Q: The target is a copper-binding protein, possibly a single domain of it.

Target sequence: MRTIFLSALVGASVSFASYTVQANQTWQGHGVVQSISDSAVMLRHEAIPELKWPAMTMPFTLSAGATLNDAKPGDEVTFTLERAGDGFQIISLTPAR

Starting nanobody, numbered sequentially along the chain: QVQLQESGGGLVEAGGSLRLSCLGSGLSISGYIMGWFRQAPGKEREFVASISWSGGKTNYADSVKGRFTISRDNAKNTVYLQMSSLKPEDTAVYYCAGFSPSSPPVWGQGTQVTVSS

Predicted complex (target, then binder):
Amino acid sequence: MRTIFLSALVGASVSFASYTVQANQTWQGHGVVQSISDSAVMLRHEAIPELKWPAMTMPFTLSAGATLNDAKPGDEVTFTLERAGDGFQIISLTPAR
Amino acid sequence: QVQLQESGGGLVEAGGSLRLSCLGSGLSISGYIMGWFRQAPGKEREFVASISWSGGKTNYADSVKGRFTISRDNAKNTVYLQMSSLKPEDTAVYYCAGFSPSSPPVWGQGTQVTVSS
């Protein structure tokens, strides 16, 4: 007569919380550089349809690693605007020439 | 439907001070970059000041730097523009605006500021 002992194995369930880093949303705009500092650019920009923004002149914060491509006041540029933690910021300026 | 309402405008002598307020109504400003713009007769609307979501970053037009201060109180759903050392060229209708990645910009109806010499 063989007695089989069933050992109850209590498995610990380890729930892994997976954090997915989402890329920030970006938009492209077009405009003329009015002024540039080390931290901001003033743009006279055309409407940005995806944001439903009208044409206006306003400053945008430059991201720390922004690619400026030697943009200067008076240049017509395509700019890439990124949603950042505390607002919008410019991540690139690309002169039309 | 008014979602931003400005107040505090009026007639003031040159060198005087005014404080403009912008109250969100049916709109939480905490998700918006808030700004002030102004428009003088015969001119295009121009940027005056802006403030980030948390208030940690501000921008000013060169013409108002050192004289104007933008601030926000998200708990009171209000943005302020403290104007000091006012000049006749500051005479304009002042507009509050909010900018968000998830909705169109919102604008107030404007408040008149008149600076007499």

A: All the structures and outcomes discussed here are computed predictions, not laboratory measurements.

Q: What does the first swap, I33L in the binder's CDR1, do?

A: It ranks far higher and becomes the best design so far. Ile33 rests against the target's Gly87 and Phe88, while Leu33 touches only Phe88. The contacts don't explain so large a gain, though a side chain that branches farther from the backbone may fit better beside that ring.

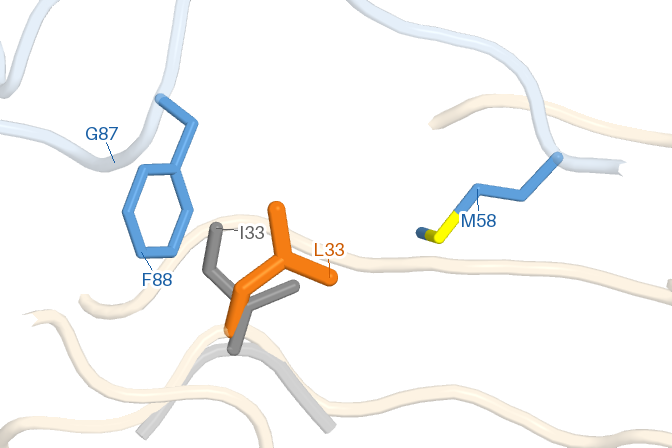
I33L near the target's Met58, Gly87 and Phe88, with the old side chain gray, the new one orange and target residues blue. Throughout, dashed lines are the polar contacts of just the one model drawn; the text counts only contacts that most of the models share.

Q: With Leu33 in place, what about G55Y in CDR2?

A: This is expected to hurt badly, so Gly55 stays. The glycine only grazes the target's Asp86, and tyrosine finds no stable partner. The pose shifts: the binder's framework gains contacts with the target's Met42, Met56 and Met58, but binder Leu33 leaves Phe88 and binder Ser52 loses its hydrogen bond to Asp86. The loop may need glycine's small size or backbone freedom.

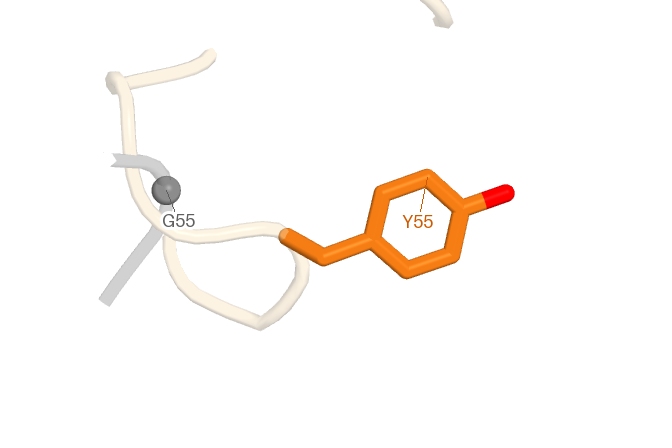
G55Y, with no target residue near enough to be drawn.

Q: How does P104N in CDR3 fare?

A: It ranks lower and is dropped. Proline and asparagine both lie against the target's Lys52, which the binder's Pro105 now touches too. The contacts offer no clear cause, although losing proline's rigidity could play a part.

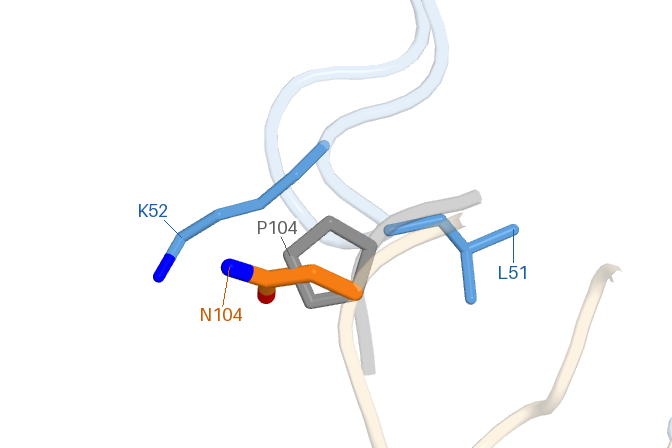
P104N beside the target's Leu51 and Lys52.

Q: And P101S, in the same loop?

A: That swap is expected to help, and it is carried forward. Pro101 sits against the target's Trp27, Arg83 and Phe88. Serine keeps the aromatic contacts and hydrogen-bonds to Arg83. Elsewhere, binder Ser100 gains a backbone hydrogen bond to target Trp53, binder Pro105 reaches target Pro54, and binder Trp107 meets target Met56. Removing this proline may let CDR3 settle more closely onto the surface.

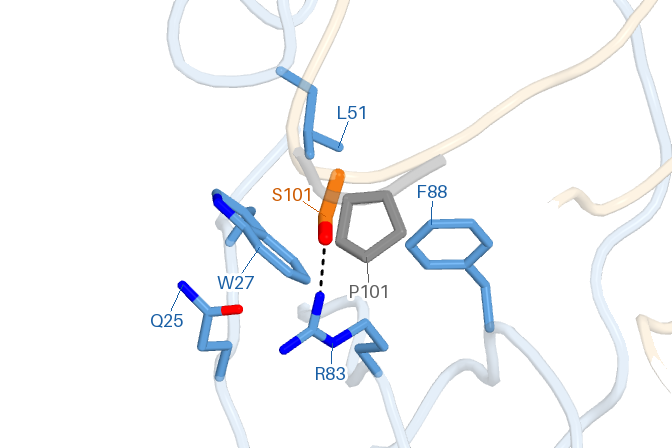
P101S among the target's Gln25, Trp27, Leu51, Arg83 and Phe88.

Q: What happens with F99L, also in CDR3?

A: The design ranks lower, so Phe99 remains. Leucine touches the same target residues as phenylalanine, Trp53, Met56 and Met58. However, binder Pro105 trades target Pro54 for Lys52, and binder Trp107 comes off Met56. A flat aromatic ring probably fills this hydrophobic patch better than a smaller, branched side chain.

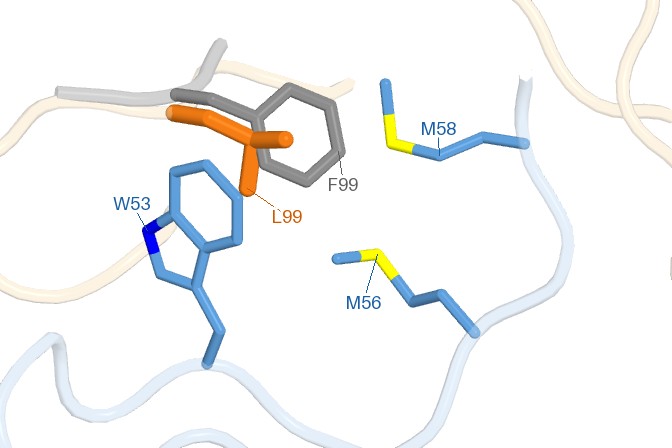
F99L against the target's Trp53, Met56 and Met58.

Q: Back in CDR2, what does S54D do?

A: It ranks far lower and is discarded. Ser54 hydrogen-bonds to the target's Asp86 through both backbone and side chain, whereas aspartate makes no lasting contact. The binder's neighboring Ser52 and Trp53 also lose hydrogen bonds to Asp86. Repulsion between the negative charges is the likely cause.

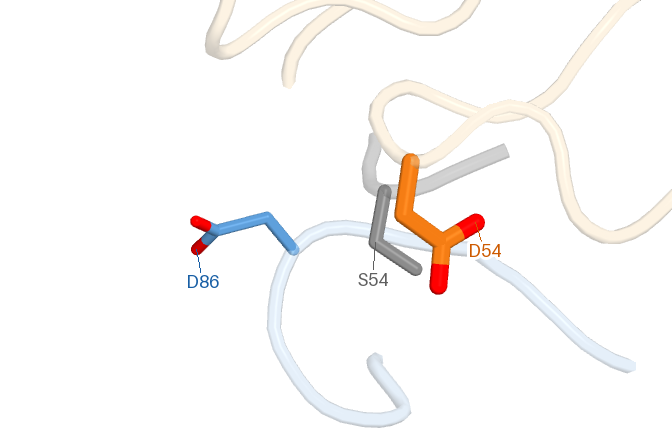
S54D next to the target's Asp86.

Q: How about F99D?

A: It is expected to hurt severely, and Phe99 is kept. The ring lies on the target's Trp53, Met56 and Met58, but with aspartate the binder has no reliably predicted placement. Presumably it is costly both to remove the ring and to bury a charge among nonpolar side chains.

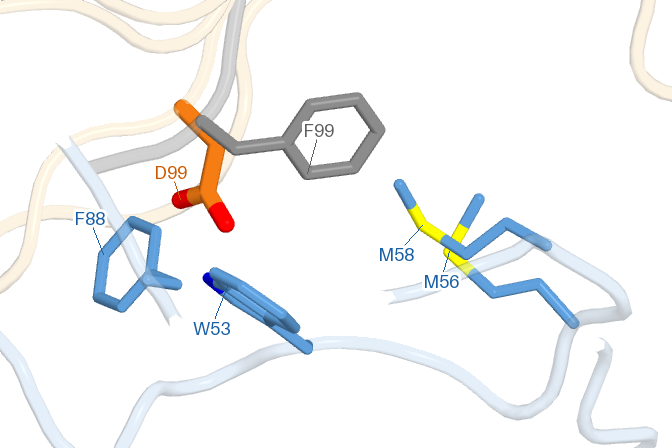
F99D laid onto the earlier design's pose, with the target's Trp53, Met56, Met58 and Phe88.

Q: The next round combines W53R in CDR2 with S101P in CDR3. What is the result?

A: The pair ranks far lower, and neither swap is kept. The binder's Trp53 spreads over the target's Arg83, Asp86, Gly87 and Phe88. Arginine preserves the hydrogen bonds to Gly85 and Asp86, but gives up much of that packing and brings a positive charge close to Arg83. Pro101 loses serine's hydrogen bond to Arg83, and binder Leu33 slips off Phe88. Charge repulsion is plausible, but the pair also undoes an earlier gain, so the blame cannot be divided.

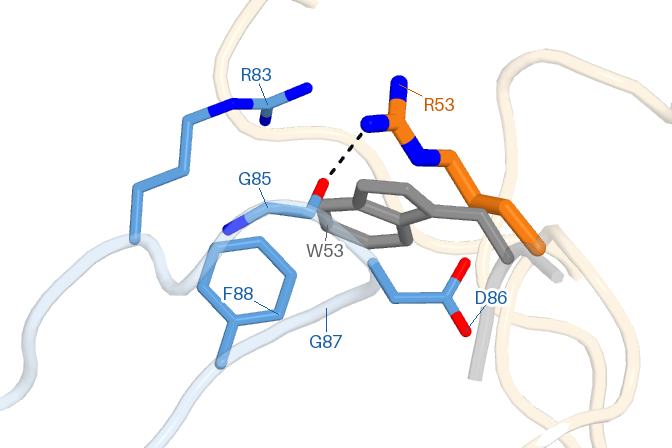
W53R with the target's Arg83, Gly85, Asp86, Gly87 and Phe88.

Q: What about F99Y together with S101M, both in CDR3?

A: Together they are expected to hurt a great deal, and both are dropped. Tyr99 keeps the target's Trp53 and Met58, exchanging Met56 for Phe88. Met101 still touches Trp27 and Phe88 and extends to the target's Leu51 and Leu81, but it lies against Arg83 without serine's hydrogen bond. Wider contact need not mean a better fit, and this round alone cannot say which swap is responsible.

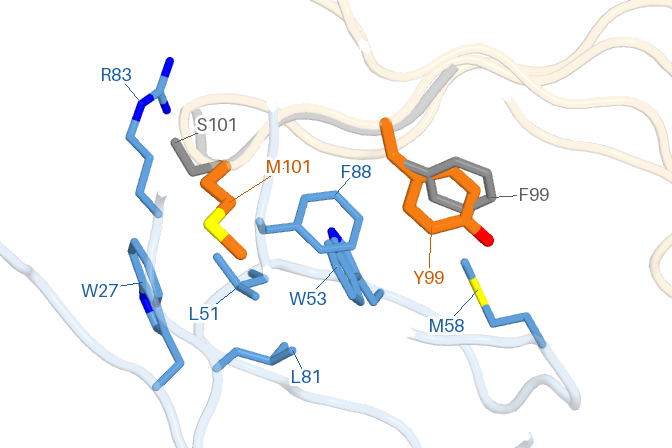
S101M and F99Y amid the target's Trp27, Leu51, Trp53, Met58, Leu81, Arg83 and Phe88.

Q: And F99Y by itself?

A: It ranks about the same, so the best design so far retains Phe99. Tyrosine stays on the target's Trp53 and Met58, though it no longer touches Met56. Either ring appears to serve. That points to Met101, alone or in combination with Tyr99, as the trouble in the previous round, perhaps through crowding.

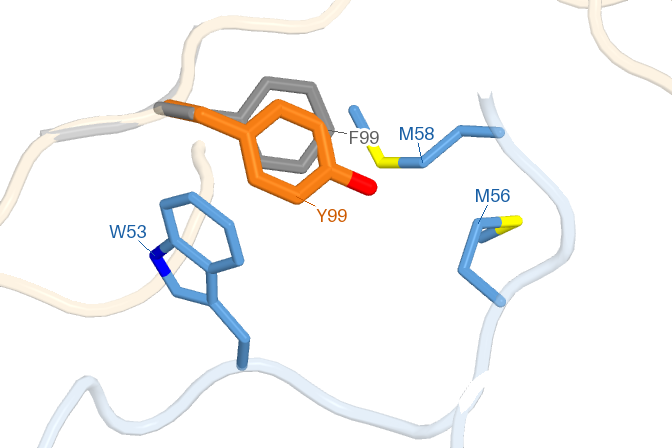
F99Y beside the target's Trp53, Met56 and Met58.

Q: What comes of S54Y in CDR2 with S100T in CDR3?

A: This design ranks higher and is now the best so far, with both swaps carried forward. Tyr54 keeps the backbone hydrogen bond to the target's Asp86 and replaces serine's side-chain bond with packing. Thr100, like serine, bonds through its backbone to target Trp53. The binder's own Trp53 gains contact with target Gly85 but loses its backbone-to-backbone bond with Asp86. Closer packing around that target loop may help, though neither swap can be credited separately.

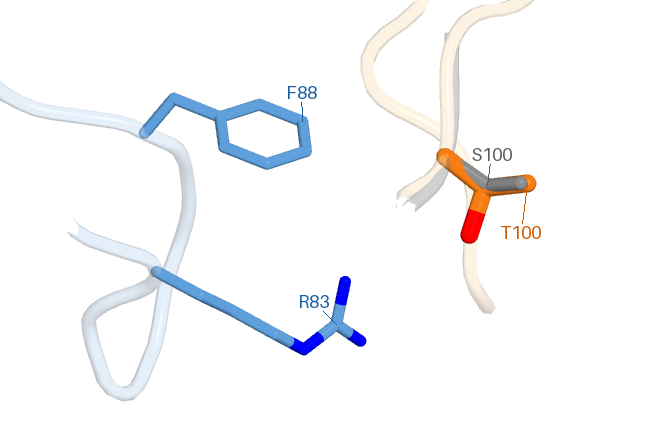
S100T near the target's Arg83 and Phe88.

Q: How do K57D in CDR2 and P104Y in CDR3 compare with that?

A: The ranking is essentially unchanged, and neither is adopted. Asp57 touches the target's Thr61, as lysine does, and adds a hydrogen bond to it. Tyr104 takes over proline's contact with target Lys52. Both positions may tolerate these changes, or their effects may cancel.

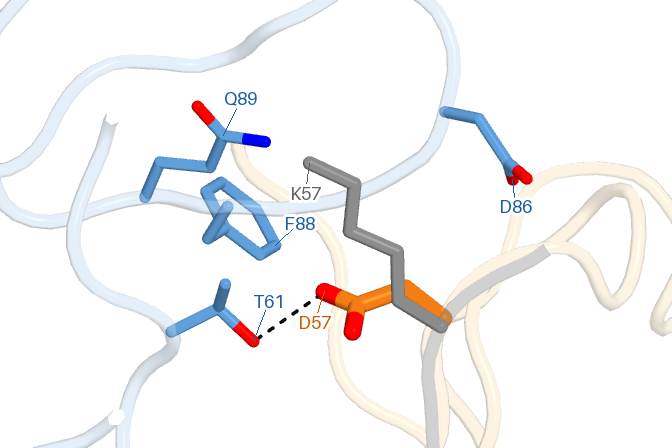
K57D with the target's Thr61, Asp86, Phe88 and Gln89.

Q: What does T100I do in CDR3?

A: It ranks far lower, leaving Thr100 in place. Threonine's contact is a backbone hydrogen bond to the target's Trp53, which isoleucine could make in principle, yet the variant yields no dependable pose. Serine and threonine are both small and carry a hydroxyl, so the loop's shape may rely on one of those features.

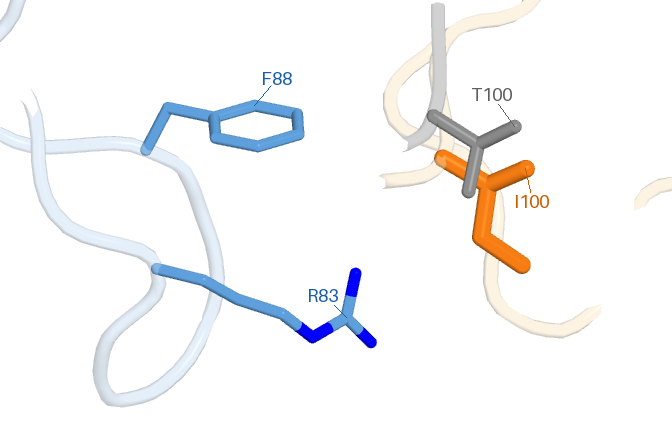
T100I near the target's Arg83 and Phe88.

Q: And G55F in CDR2?

A: It is expected to hurt heavily and is not kept. Where glycine just brushes the target's Asp86, phenylalanine leans on Ala84. The binder's Gly31 and Leu33 gain backbone hydrogen bonds to Arg83 and Asp86, respectively. But binder Ser52 loses its bond to Asp86, and binder Trp53 loses its hold on Arg83 and its bond to target Gly85. As with tyrosine, a ring here seems to disturb how CDR2 meets the target loop.

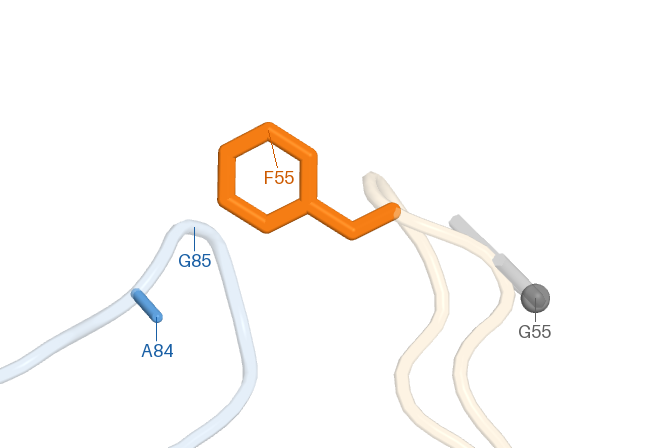
G55F by the target's Ala84 and Gly85, with the old binder laid onto the new pose.

Q: How does L33M in CDR1 turn out?

A: It ranks about level, so Leu33 stays. Methionine rests on the target's Phe88 just as leucine does. Both are hydrophobic and, unlike isoleucine, unbranched at the carbon next to the backbone, which may be what suits this spot.

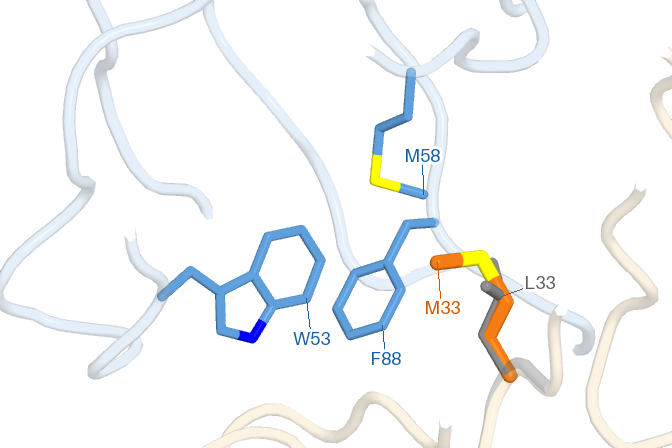
L33M near the target's Trp53, Met58 and Phe88.

Q: What about S101T in CDR3?

A: It is expected to make little difference, and Ser101 remains. Threonine keeps the target's Trp27 and Phe88 and adds Leu51, but lacks the hydrogen bond to Arg83. Binder Lys57 meanwhile gains a bond to the backbone of target Asp86. The Arg83 bond therefore looks dispensable, and a small side chain that frees the backbone from proline's ring may matter more.

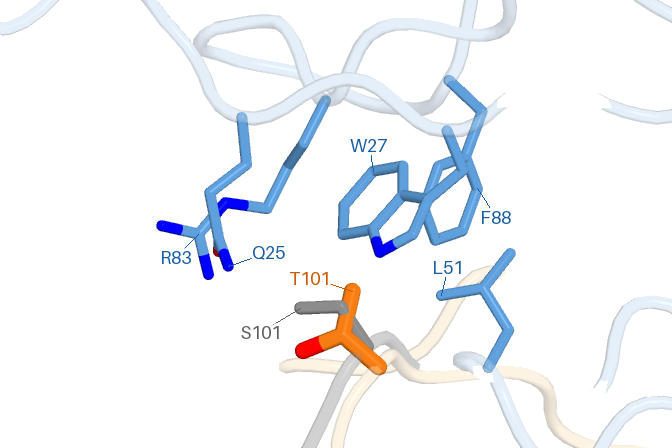
S101T among the target's Gln25, Trp27, Leu51, Arg83 and Phe88.

Q: What does S52D do in CDR2?

A: The design ranks far lower, and the swap is rejected. Ser52 nestles against the target's Asp86 and hydrogen-bonds to it, while aspartate holds no stable contact. The backbone bonds from binder Trp53, Tyr54 and Gly56 to Asp86 disappear as well. As at position 54, an added negative charge probably repels the very residue that CDR2 cradles.

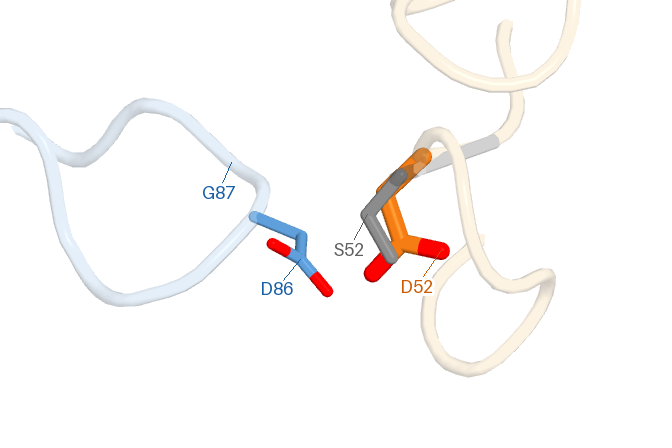
S52D beside the target's Asp86 and Gly87.

Q: And P104I with P105M, in CDR3?

A: The pair is expected to hurt greatly, so both prolines stay. Pro104 lies against the target's Lys52 and Pro105 against the target's Trp53, and with both replaced the binder cannot be placed with confidence. The loop may lose its shape, but the share of each swap is unknown.

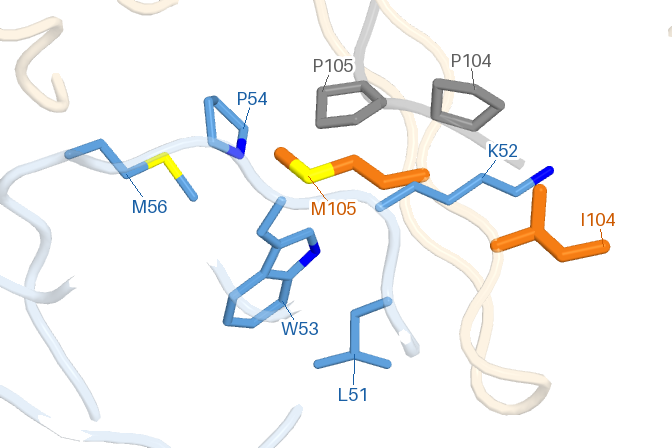
P105M and P104I with the target's Leu51, Lys52, Trp53, Pro54 and Met56.

Q: Which design is best overall?

A: The one carrying I33L, S54Y, S100T and P101S. It ranks far higher than the start, and its interface is predicted with confidence.

Final sequence: QVQLQESGGGLVEAGGSLRLSCLGSGLSISGYLMGWFRQAPGKEREFVASISWYGGKTNYADSVKGRFTISRDNAKNTVYLQMSSLKPEDTAVYYCAGFTSSSPPVWGQGTQVTVSS

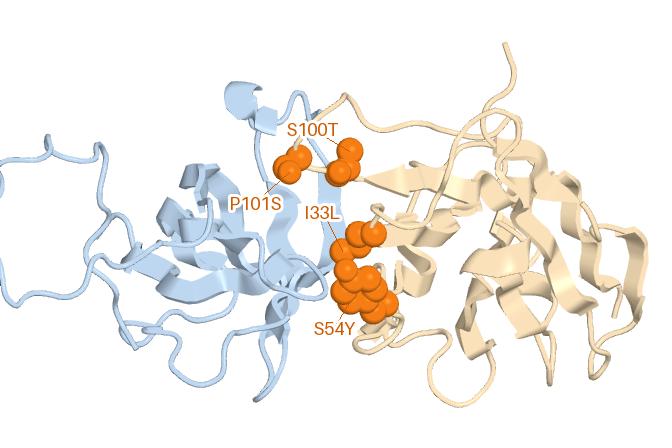
The whole final complex, with the target pale blue, the binder pale orange and side chains that differ from the start as orange spheres.

Q: What does this target want from a binder?

A: The predictions favor a CDR2 that cradles the target's loop residue Asp86, using the hydroxyl of Ser52 and the backbones of Trp53, Tyr54 and Gly56. The binder's Trp53 also covers the target from Arg83 to Phe88, and position 55 does best as glycine. In CDR1, leucine or methionine at 33 suits the target's Phe88.

In CDR3, they favor an aromatic ring at 99 on the hydrophobic patch around target Trp53, and serine or threonine at both 100 and 101. The backbone of 100 bonds to target Trp53, while 101 sits against Trp27 and Phe88. Prolines at 104 and 105 meet target Lys52 and Trp53, though tyrosine at 104 is tolerated alongside K57D.

The remaining contacts come mostly from positions left unvaried. Binder Phe37, Phe47 and Trp107 cover the target's Met56, Met58 and Pro59, binder Asn59 bonds to target Thr61, and binder Glu44 forms a salt bridge with target Arg44.

The predictions disfavor aspartate at binder positions 52, 54 and 99, aromatic rings at 55, leucine at 99, isoleucine at 33 or 100, proline at 101 and asparagine at 104. Arginine at 53, methionine at 101 and replacing both CDR3 prolines also look risky, although that evidence comes only from paired swaps.